Biochemist: The target is protease synthase and sporulation negative regulatory protein PAI 1, from Propionibacteriaceae: MSESRVRAAQQSDVEALAALAAETFPMACPPEITDKDIAVFVETNLSPERFRAHLDAPLHAVLVHETDEGLDGYLLMMAGDDFLPDPSFGVTHLPAAYLSKCYVRLGSHGGAVSGALLDEAKRIAADDLHVASIWLNTSQDNIRARRFYEKHGFVRVGVKTMPVGDHVCDDYVYEHVLATS

The starting design is a 63-residue minibinder: MEKKLTKEEAKKVLEETMKGYKGEAYEQAKELVKKKGEDLTKEELKKLLYLIVLDSRSNSPYN

In silico complex, binder last:
């Protein structure tokens, strides 16, 4: 049995969470994004204050994976009317919780940490948030994320296109129907 | 250009860059504009808004 575990984040975790988010965010960036751009973004958007706000929100779930060496993964999921999918996205089992982030440090656990985080998120969504499904969007180009979610019971149900300035982000939308819907 | 935005200009850049957005990404973007909008050029702000969108997806390569 591992000496590590998934647990809900606490207010005492917010500095470690911000540090972990700063470490994992560059993995999500395309190559044209510079280190300077990343540093500015991290300071302004992945701050301890941001994580504290999530912990203070009753319908937000912040999960961490803790080891003897510290935190090496986190997951952020939100329920409530502000996080319901647009009907055009193809999610049909409502209400649904939005899986916003699932990030794991580069290292020793190829899929085990993220799987453990996701398993606990499913339990919380069903048992504590009382939603019928979990939904998410991920880049159509992110083959690794798509394979991971499909392996863990998510089904591709639609697309989400996100024009942002001169860029267009093309995502697939996934839905995981919870057993007690 | 390289001129810093006024508060009103930054709000306009936000609305044009993220037209039709709502939810967590848009709330994060509004907070960024409120806190940092006057410290940025138009191109700097557009790039940070793009990063907000990139961060708002479940894009972990190591899930």
């Amino acid at each position: 049995m591992s000496e590590s575990r998934v647990r809900a984040a606490q207010q005492s975790d917010v500095e470690a969470l911000a540090a972990l988010a700063a470490e994992t965010f560059p993995m999500a960036c395309p190559p044209e994004i510079t280190d300077k751009d990343i540093a500015v973004f991290v300071e302004t958007n992945l701050s301890p204050e941001r994580f504290r706000a999530h912990l203070d929100a009753p319908l937000h779930a912040v999960l961490v994976h803790e080891t003897d060496e510290g935190l090496d993964g986190y997951l952020l999921m939100m329920a409530g009317d502000d996080f319901l999918p647009d009907p055009s996205f193809g999610v049909t089992h409502l209400p649904a919780a939005y899986l916003s982030k699932c990030y794991v440090r580069l290292g020793s656990h190829g899929g085990a940490v993220s799987g453990a985080l996701l398993d606990e998120a499913k339990r919380i969504a069903a048992d504590d948030l009382h939603v019928a499904s979990i939904w998410l969007n991920t880049s159509q180009d992110n083959i690794r994320a798509r394979r991971f979610y499909e392996k863990h019971g998510f089904v591709r149900v639609g697309v989400k296109t996100m024009p942002v300035g001169d860029h267009v982000c093309d995502d697939y939308v996934y839905e995981h129907v919870l057993a007690t819907s | 250009m390289e001129k810093k935005l006024t508060k009103e200009e930054a709000k306009k850049v936000l609305e044009e860059t993220m037209k039709g957005y709502k939810g967590e990404a848009y709330e994060q973007a509004k907070e960024l504009v409120k806190k940092k909008g006057e410290d940025l050029t138009k191109e700097e702000l557009k790039k940070l808004l793009y990063l907000i969108v990139l961060d708002s997806r479940s894009n972990s390569p190591y899930n």

How does it sit?

Structural biologist: Its third helix lays Leu48, Leu51 and Ile52 against target Phe41, while binder Asp55 and Arg57 form salt bridges with target Lys101 and Asp171. Its tail runs along the target's strands. All structures and binding effects here are computed, not measured. Each variant edits the best binder so far, the reference.

Biochemist: What about Glu24 to Tyr, Ile52 to Phe and Pro61 to Trp?

Structural biologist: Glu24 pairs with target Arg50, Ile52 meets Phe41, and Pro61 has no steady partner. Predicted affinity is about unchanged. Trp61 reaches target Met27 and Tyr103, but losing the Arg50 salt bridge may offset that.

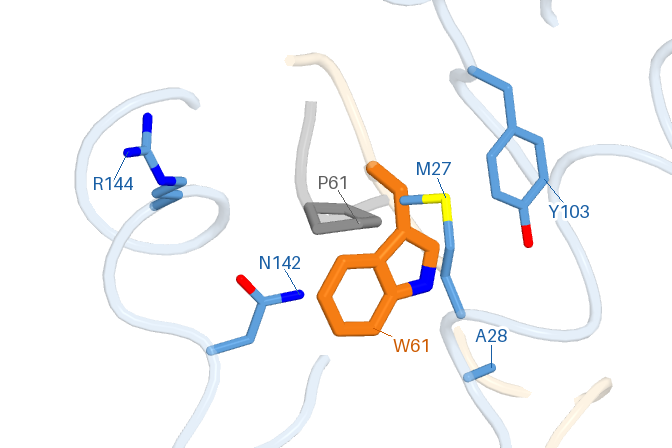
Pro61 to Trp near target Met27 and Tyr103, with the old side chain gray, the new orange and target residues blue. Here and below, any dashes link polar atoms that lie close in one sampled model; the text goes by what most predictions agree on, which may be fewer bonds.

Biochemist: And Lys22 to Glu, Lys47 to Arg and Pro61 to Asp?

Structural biologist: Only Lys47 has a steady partner, target Asp37. Computed binding goes up, making this the reference. Arg47 keeps that salt bridge, Glu22 stays free, and Asp61 hydrogen-bonds to target His109 and the Val104 backbone. Anchoring the tail may help, though no edit is isolated.

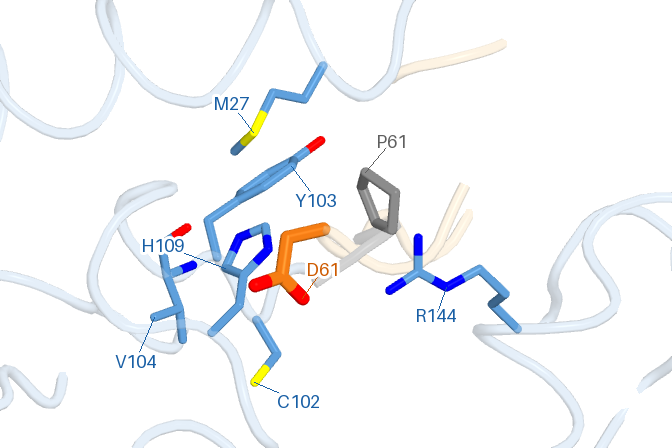
Pro61 to Asp near target Tyr103, Val104 and His109.

Biochemist: Leu51 to Phe, Arg57 to Lys and Tyr62 to Asp?

Structural biologist: Leu51 nestles among target Phe25, Ile33 and Phe41; Arg57 pairs with target Asp171; Tyr62 leans on target Arg144. Predicted affinity is far lower. Lys57 keeps the bridge but loses target Ser139 and Cys169, while Asp62 shifts to target Gly111 and Phe148. Lysine may fit less well, or Phe51 may crowd its pocket.

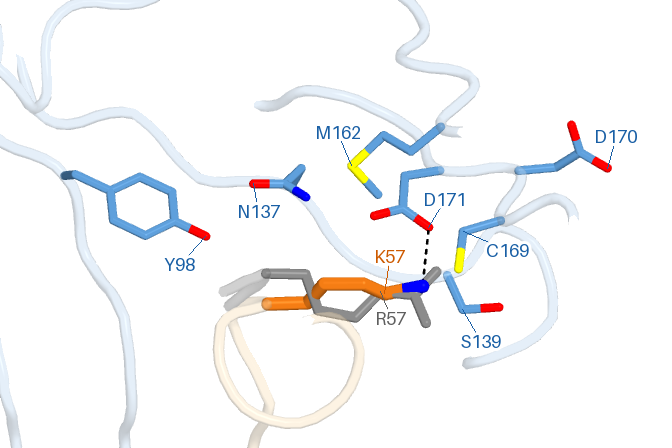
Arg57 to Lys near target Ser139, Met162 and Asp171.

Biochemist: What of Ser58 to Lys, Asp61 to Pro and Tyr62 to Gln?

Structural biologist: Ser58 hydrogen-bonds to target Tyr98, Leu99 and Asn137; the others touch target His109 and Arg144, respectively. Computed binding holds steady. Lys58 stretches along target Leu99, Leu136 and Tyr149, perhaps compensating for Asp61's lost hydrogen bonds.

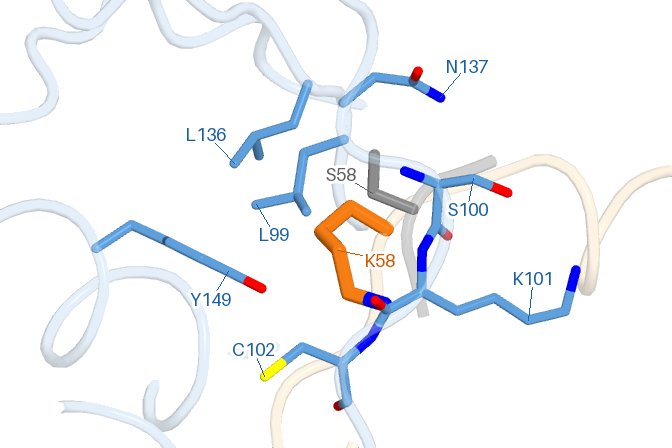
Ser58 to Lys near target Leu99, Leu136 and Tyr149.

Biochemist: Tyr50 to Thr with Tyr62 to Trp?

Structural biologist: Tyr50 lies against target Pro30, Val164 and His167, and Tyr62 against Arg144. The modelled interface deteriorates. Trp62 finds target Val104, but Thr50 has no lasting contact, probably being too short to replace the ring.

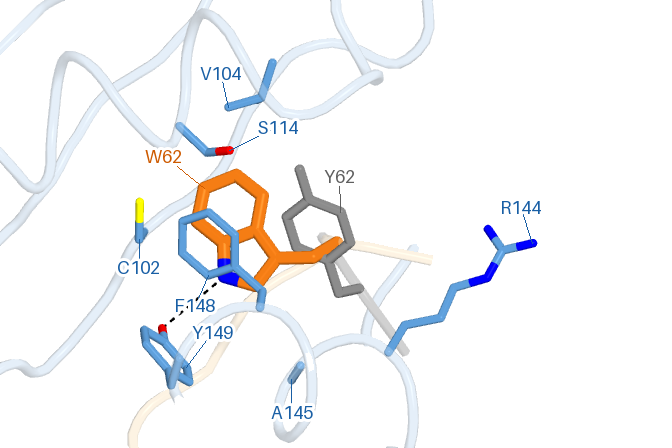
Tyr62 to Trp near target Val104 and Arg144.

Biochemist: Suppose Gln28, Ser56 and Ser58 all change to Phe?

Structural biologist: Gln28 touches target Arg50, and both serines hydrogen-bond to target Tyr98. This is predicted to diminish binding. Phe28 adds target His54 and Phe83, Phe56 rests on Tyr98, and Phe58 trades hydrogen bonds for packing around target Leu99 and Leu136. Three rings may be too bulky together.

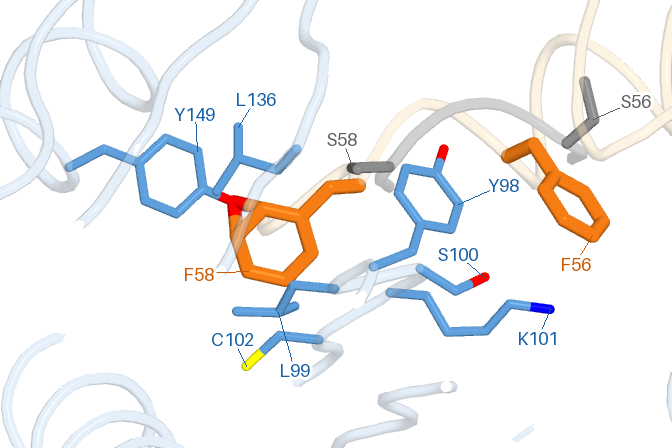
Ser58 to Phe and Ser56 to Phe near target Tyr98, Leu99 and Leu136.

Biochemist: Asp61 to Val and Asn63 to Ile?

Structural biologist: Asp61 bonds to target Val104 and His109, while Asn63 only grazes the surface. Predicted affinity stays level. Val61 makes backbone hydrogen bonds with target Cys102 and Val104, and Ile63 meets target Ala145 and Phe148, plausibly replacing what aspartate supplies.

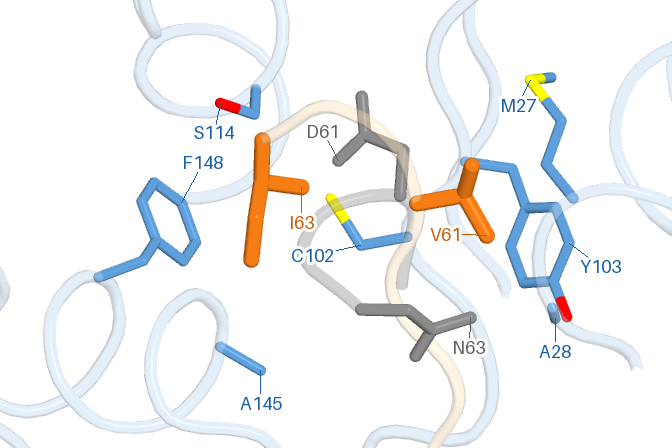
Asp61 to Val and Asn63 to Ile near target Cys102, Tyr103 and Phe148.

Biochemist: How about Leu48 to Phe, Ser60 to Asp and Tyr62 to Phe?

Structural biologist: Leu48 covers target Asp37, Val40 and Phe41, Ser60 brushes target Tyr149, and Tyr62 meets Arg144. Computed binding goes down sharply. Phe48 retains only Val40, Asp60 presses on Tyr149, and Phe62 moves to target Met27 and His109. Poorer helix packing or a partly buried charge could be responsible.

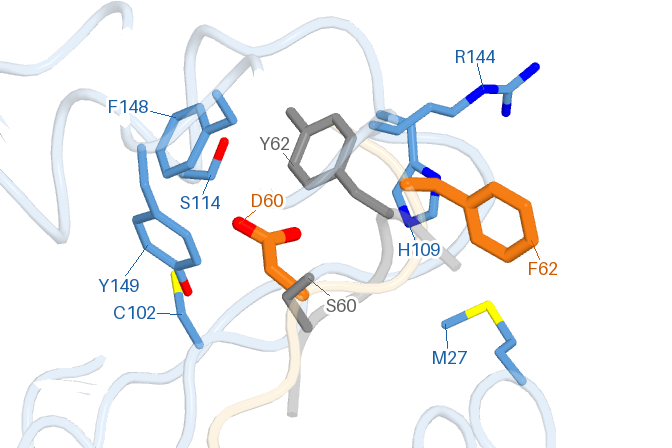
Tyr62 to Phe and Ser60 to Asp near target Met27, His109 and Tyr149.

Biochemist: Gln28 to Ala with Ser58 to Phe?

Structural biologist: Gln28 touches target Arg50, and Ser58 bonds to target Tyr98, Leu99 and Asn137. The modelled interface improves, and this becomes the reference. Ala28 makes little contact. Phe58 now lies against target Ala28 and Tyr103, and the backbones of binder Phe58 and Ser60 pair with target Ser100 and Cys102. This seating differs from that in the triple-phenylalanine variant and may suit the ring better.

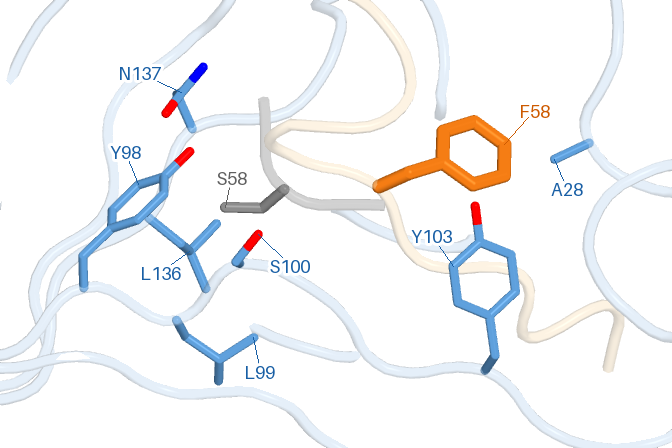
Ser58 to Phe near target Ala28, Ser100 and Tyr103.

Biochemist: Gly23 to Ala and Phe58 to Ser?

Structural biologist: Gly23 has no steady partner; Phe58 sits against target Ala28 and Tyr103. Predicted affinity is lower. Ser58 hydrogen-bonds to Tyr103 but leaves target Ala28, and Ala23 skims target Asp82. Losing either the ring or glycine's backbone freedom could matter.

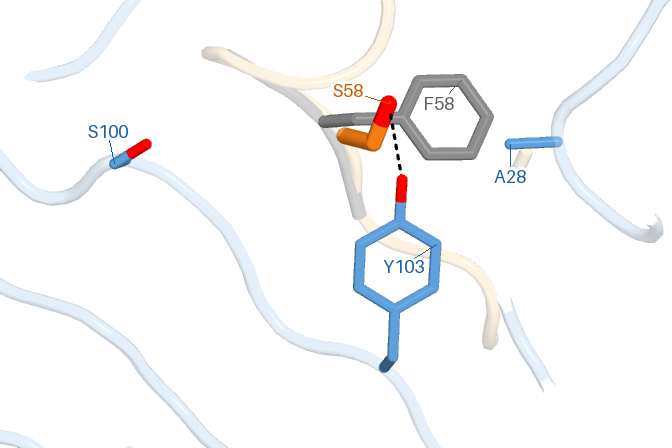
Phe58 to Ser near target Ala28, Ser100 and Tyr103.

Biochemist: What about Leu51 to Asn, Ser60 to Leu and Asp61 to Glu?

Structural biologist: Leu51 occupies its hydrophobic pocket, Ser60 pairs with target Cys102, and Asp61 now only brushes target His109 and Arg144. Computed binding goes far down. The binder cannot be placed reliably, so there are no new contacts to interpret. Polar asparagine in a greasy pocket is one suspect.

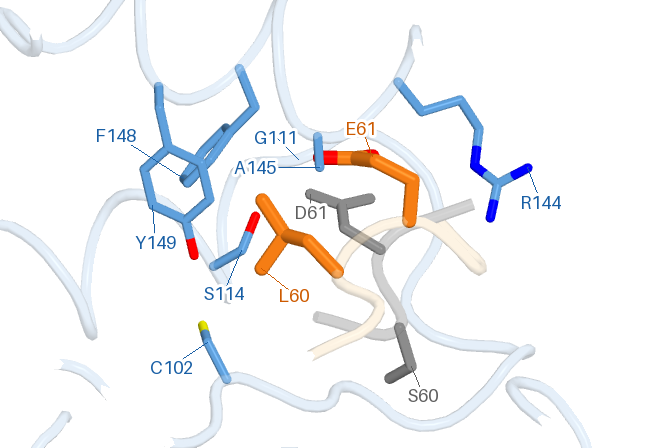
Asp61 to Glu and Ser60 to Leu with target Cys102, Arg144 and Tyr149.

Biochemist: Thr17 to Asn with Tyr21 to Met?

Structural biologist: Both touch target Val164; Thr17 also bonds to target Gly165, and Tyr21 to target Pro163. The pair is predicted to diminish binding. Asn17 keeps Gly165 and Met21 meets target Met162, but neither holds Val164. Losing tyrosine's hydrogen bond may loosen this edge further.

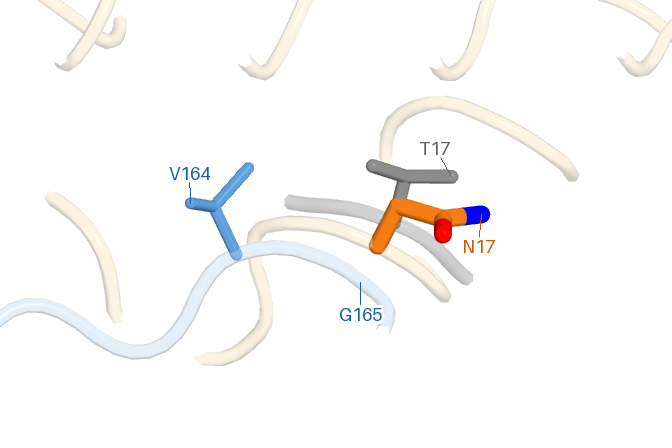
Thr17 to Asn near target Val164 and Gly165.

Biochemist: And Thr17 to Asn with Gly23 to Ala?

Structural biologist: Thr17 contacts target Val164 and Gly165, while Gly23 is free. The modelled interface deteriorates. Asn17 bonds to Gly165 but leaves Val164, and Ala23 meets target Asp82. Both variants containing Ala23 fall behind, suggesting that this loop prefers glycine, although that edit never appears alone.

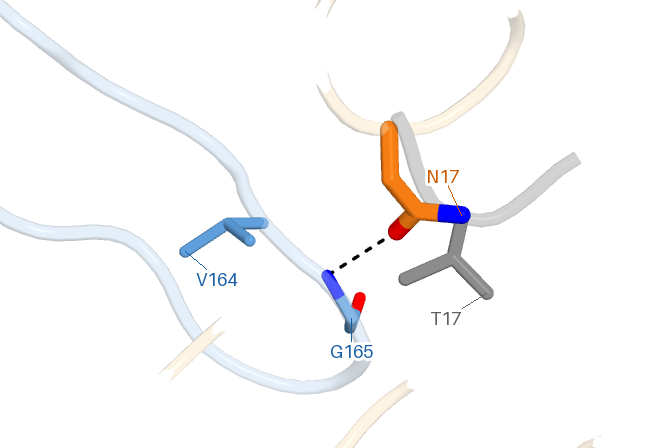
Thr17 to Asn beside target Val164 and Gly165.

Biochemist: Thr17 to Asn, Glu31 to Asp and Phe58 to Ser?

Structural biologist: Thr17 touches target Val164 and Gly165, Glu31 nothing steadily, and Phe58 target Ala28 and Tyr103. Predicted affinity is essentially the same. Asn17 keeps Gly165, and Asp31 grazes target Thr44. Ser58 recovers hydrogen bonds to target Tyr98, Leu99 and Asn137, which may make up for the ring.

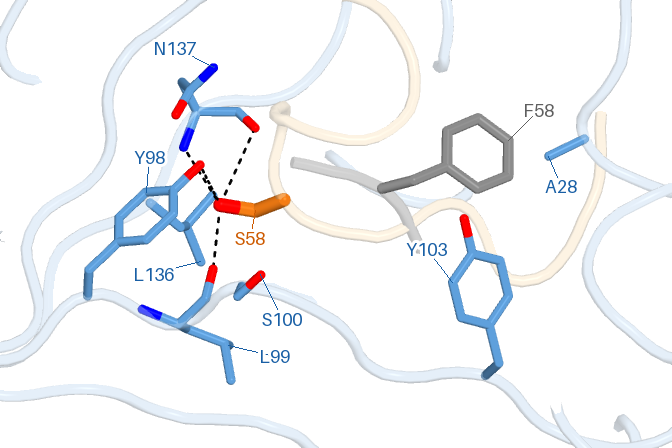
Phe58 to Ser near target Tyr98, Tyr103 and Asn137.

Biochemist: Thr17 to Asn, Glu31 to Asp and Tyr62 to Ile?

Structural biologist: Thr17 and Glu31 start as before, and Tyr62 now rests on target Met27 and His109. Predicted affinity is higher, so this becomes the reference. Asn17 keeps Gly165, Asp31 grazes Thr44, and Ile62 lies against target Arg144. A smaller hydrophobic residue may settle the tail, but the contacts do not clearly explain the gain.

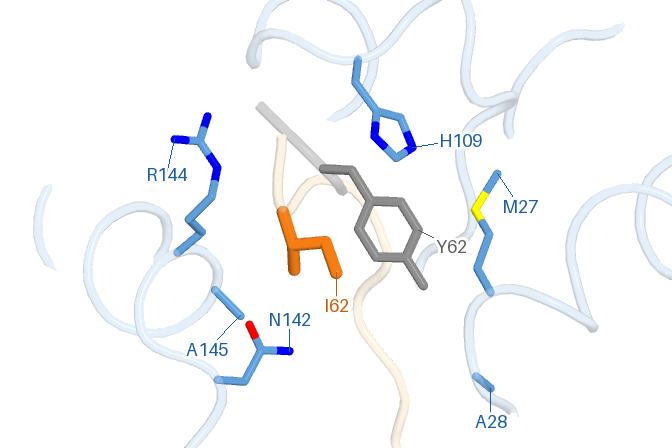
Tyr62 to Ile near target Met27, His109 and Arg144.

Biochemist: Which design is best overall?

Structural biologist: That one, with a confidently modelled interface and far higher predicted affinity than the start: MEKKLTKEEAKKVLEENMKGYEGEAYEAAKDLVKKKGEDLTKEELKRLLYLIVLDSRFNSDIN

It carries Thr17 to Asn, Lys22 to Glu, Gln28 to Ala, Glu31 to Asp, Lys47 to Arg, Ser58 to Phe, Pro61 to Asp and Tyr62 to Ile.

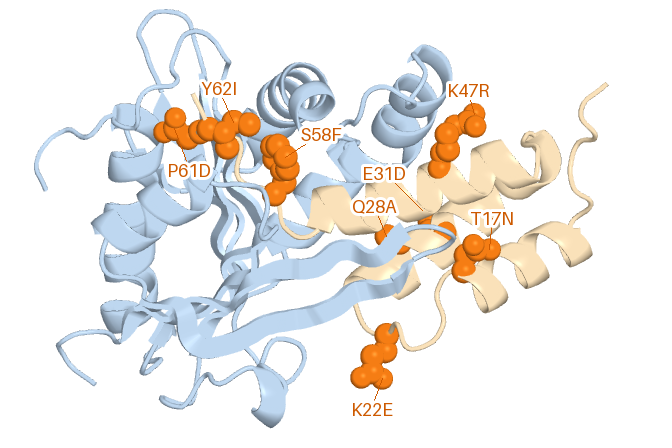
The final complex, with the target pale blue, the binder pale orange and side chains that differ from the start as orange spheres.

Biochemist: So what does this target want from a binder?

Structural biologist: The predictions favor a hydrophobic helix face, with binder Leu48, Leu51 and Ile52 around target Phe41, and Tyr50 against target Pro30 and His167. Complementary charges flank it: binder Arg47, Asp55 and Arg57 meet target Asp37, Lys101 and Asp171. Binder Asn17 and Tyr21 hold the target backbone at Gly165 and Pro163.

The favored tail pairs its backbone with target Ser100 and Cys102. It places aromatic Phe58 against target Tyr103, polar Asp61 by target Ser114, and aliphatic Ile62 on target Arg144, though these positions tolerate alternatives.

Because the edits come in groups, the warnings are inferences. The predictions disfavor variants that enlarge binder Leu48 or Leu51, make position 51 polar, shorten Tyr50 or Arg57, add bulk or charge at Ser60, put a ring at 56, or replace Tyr21 or Gly23.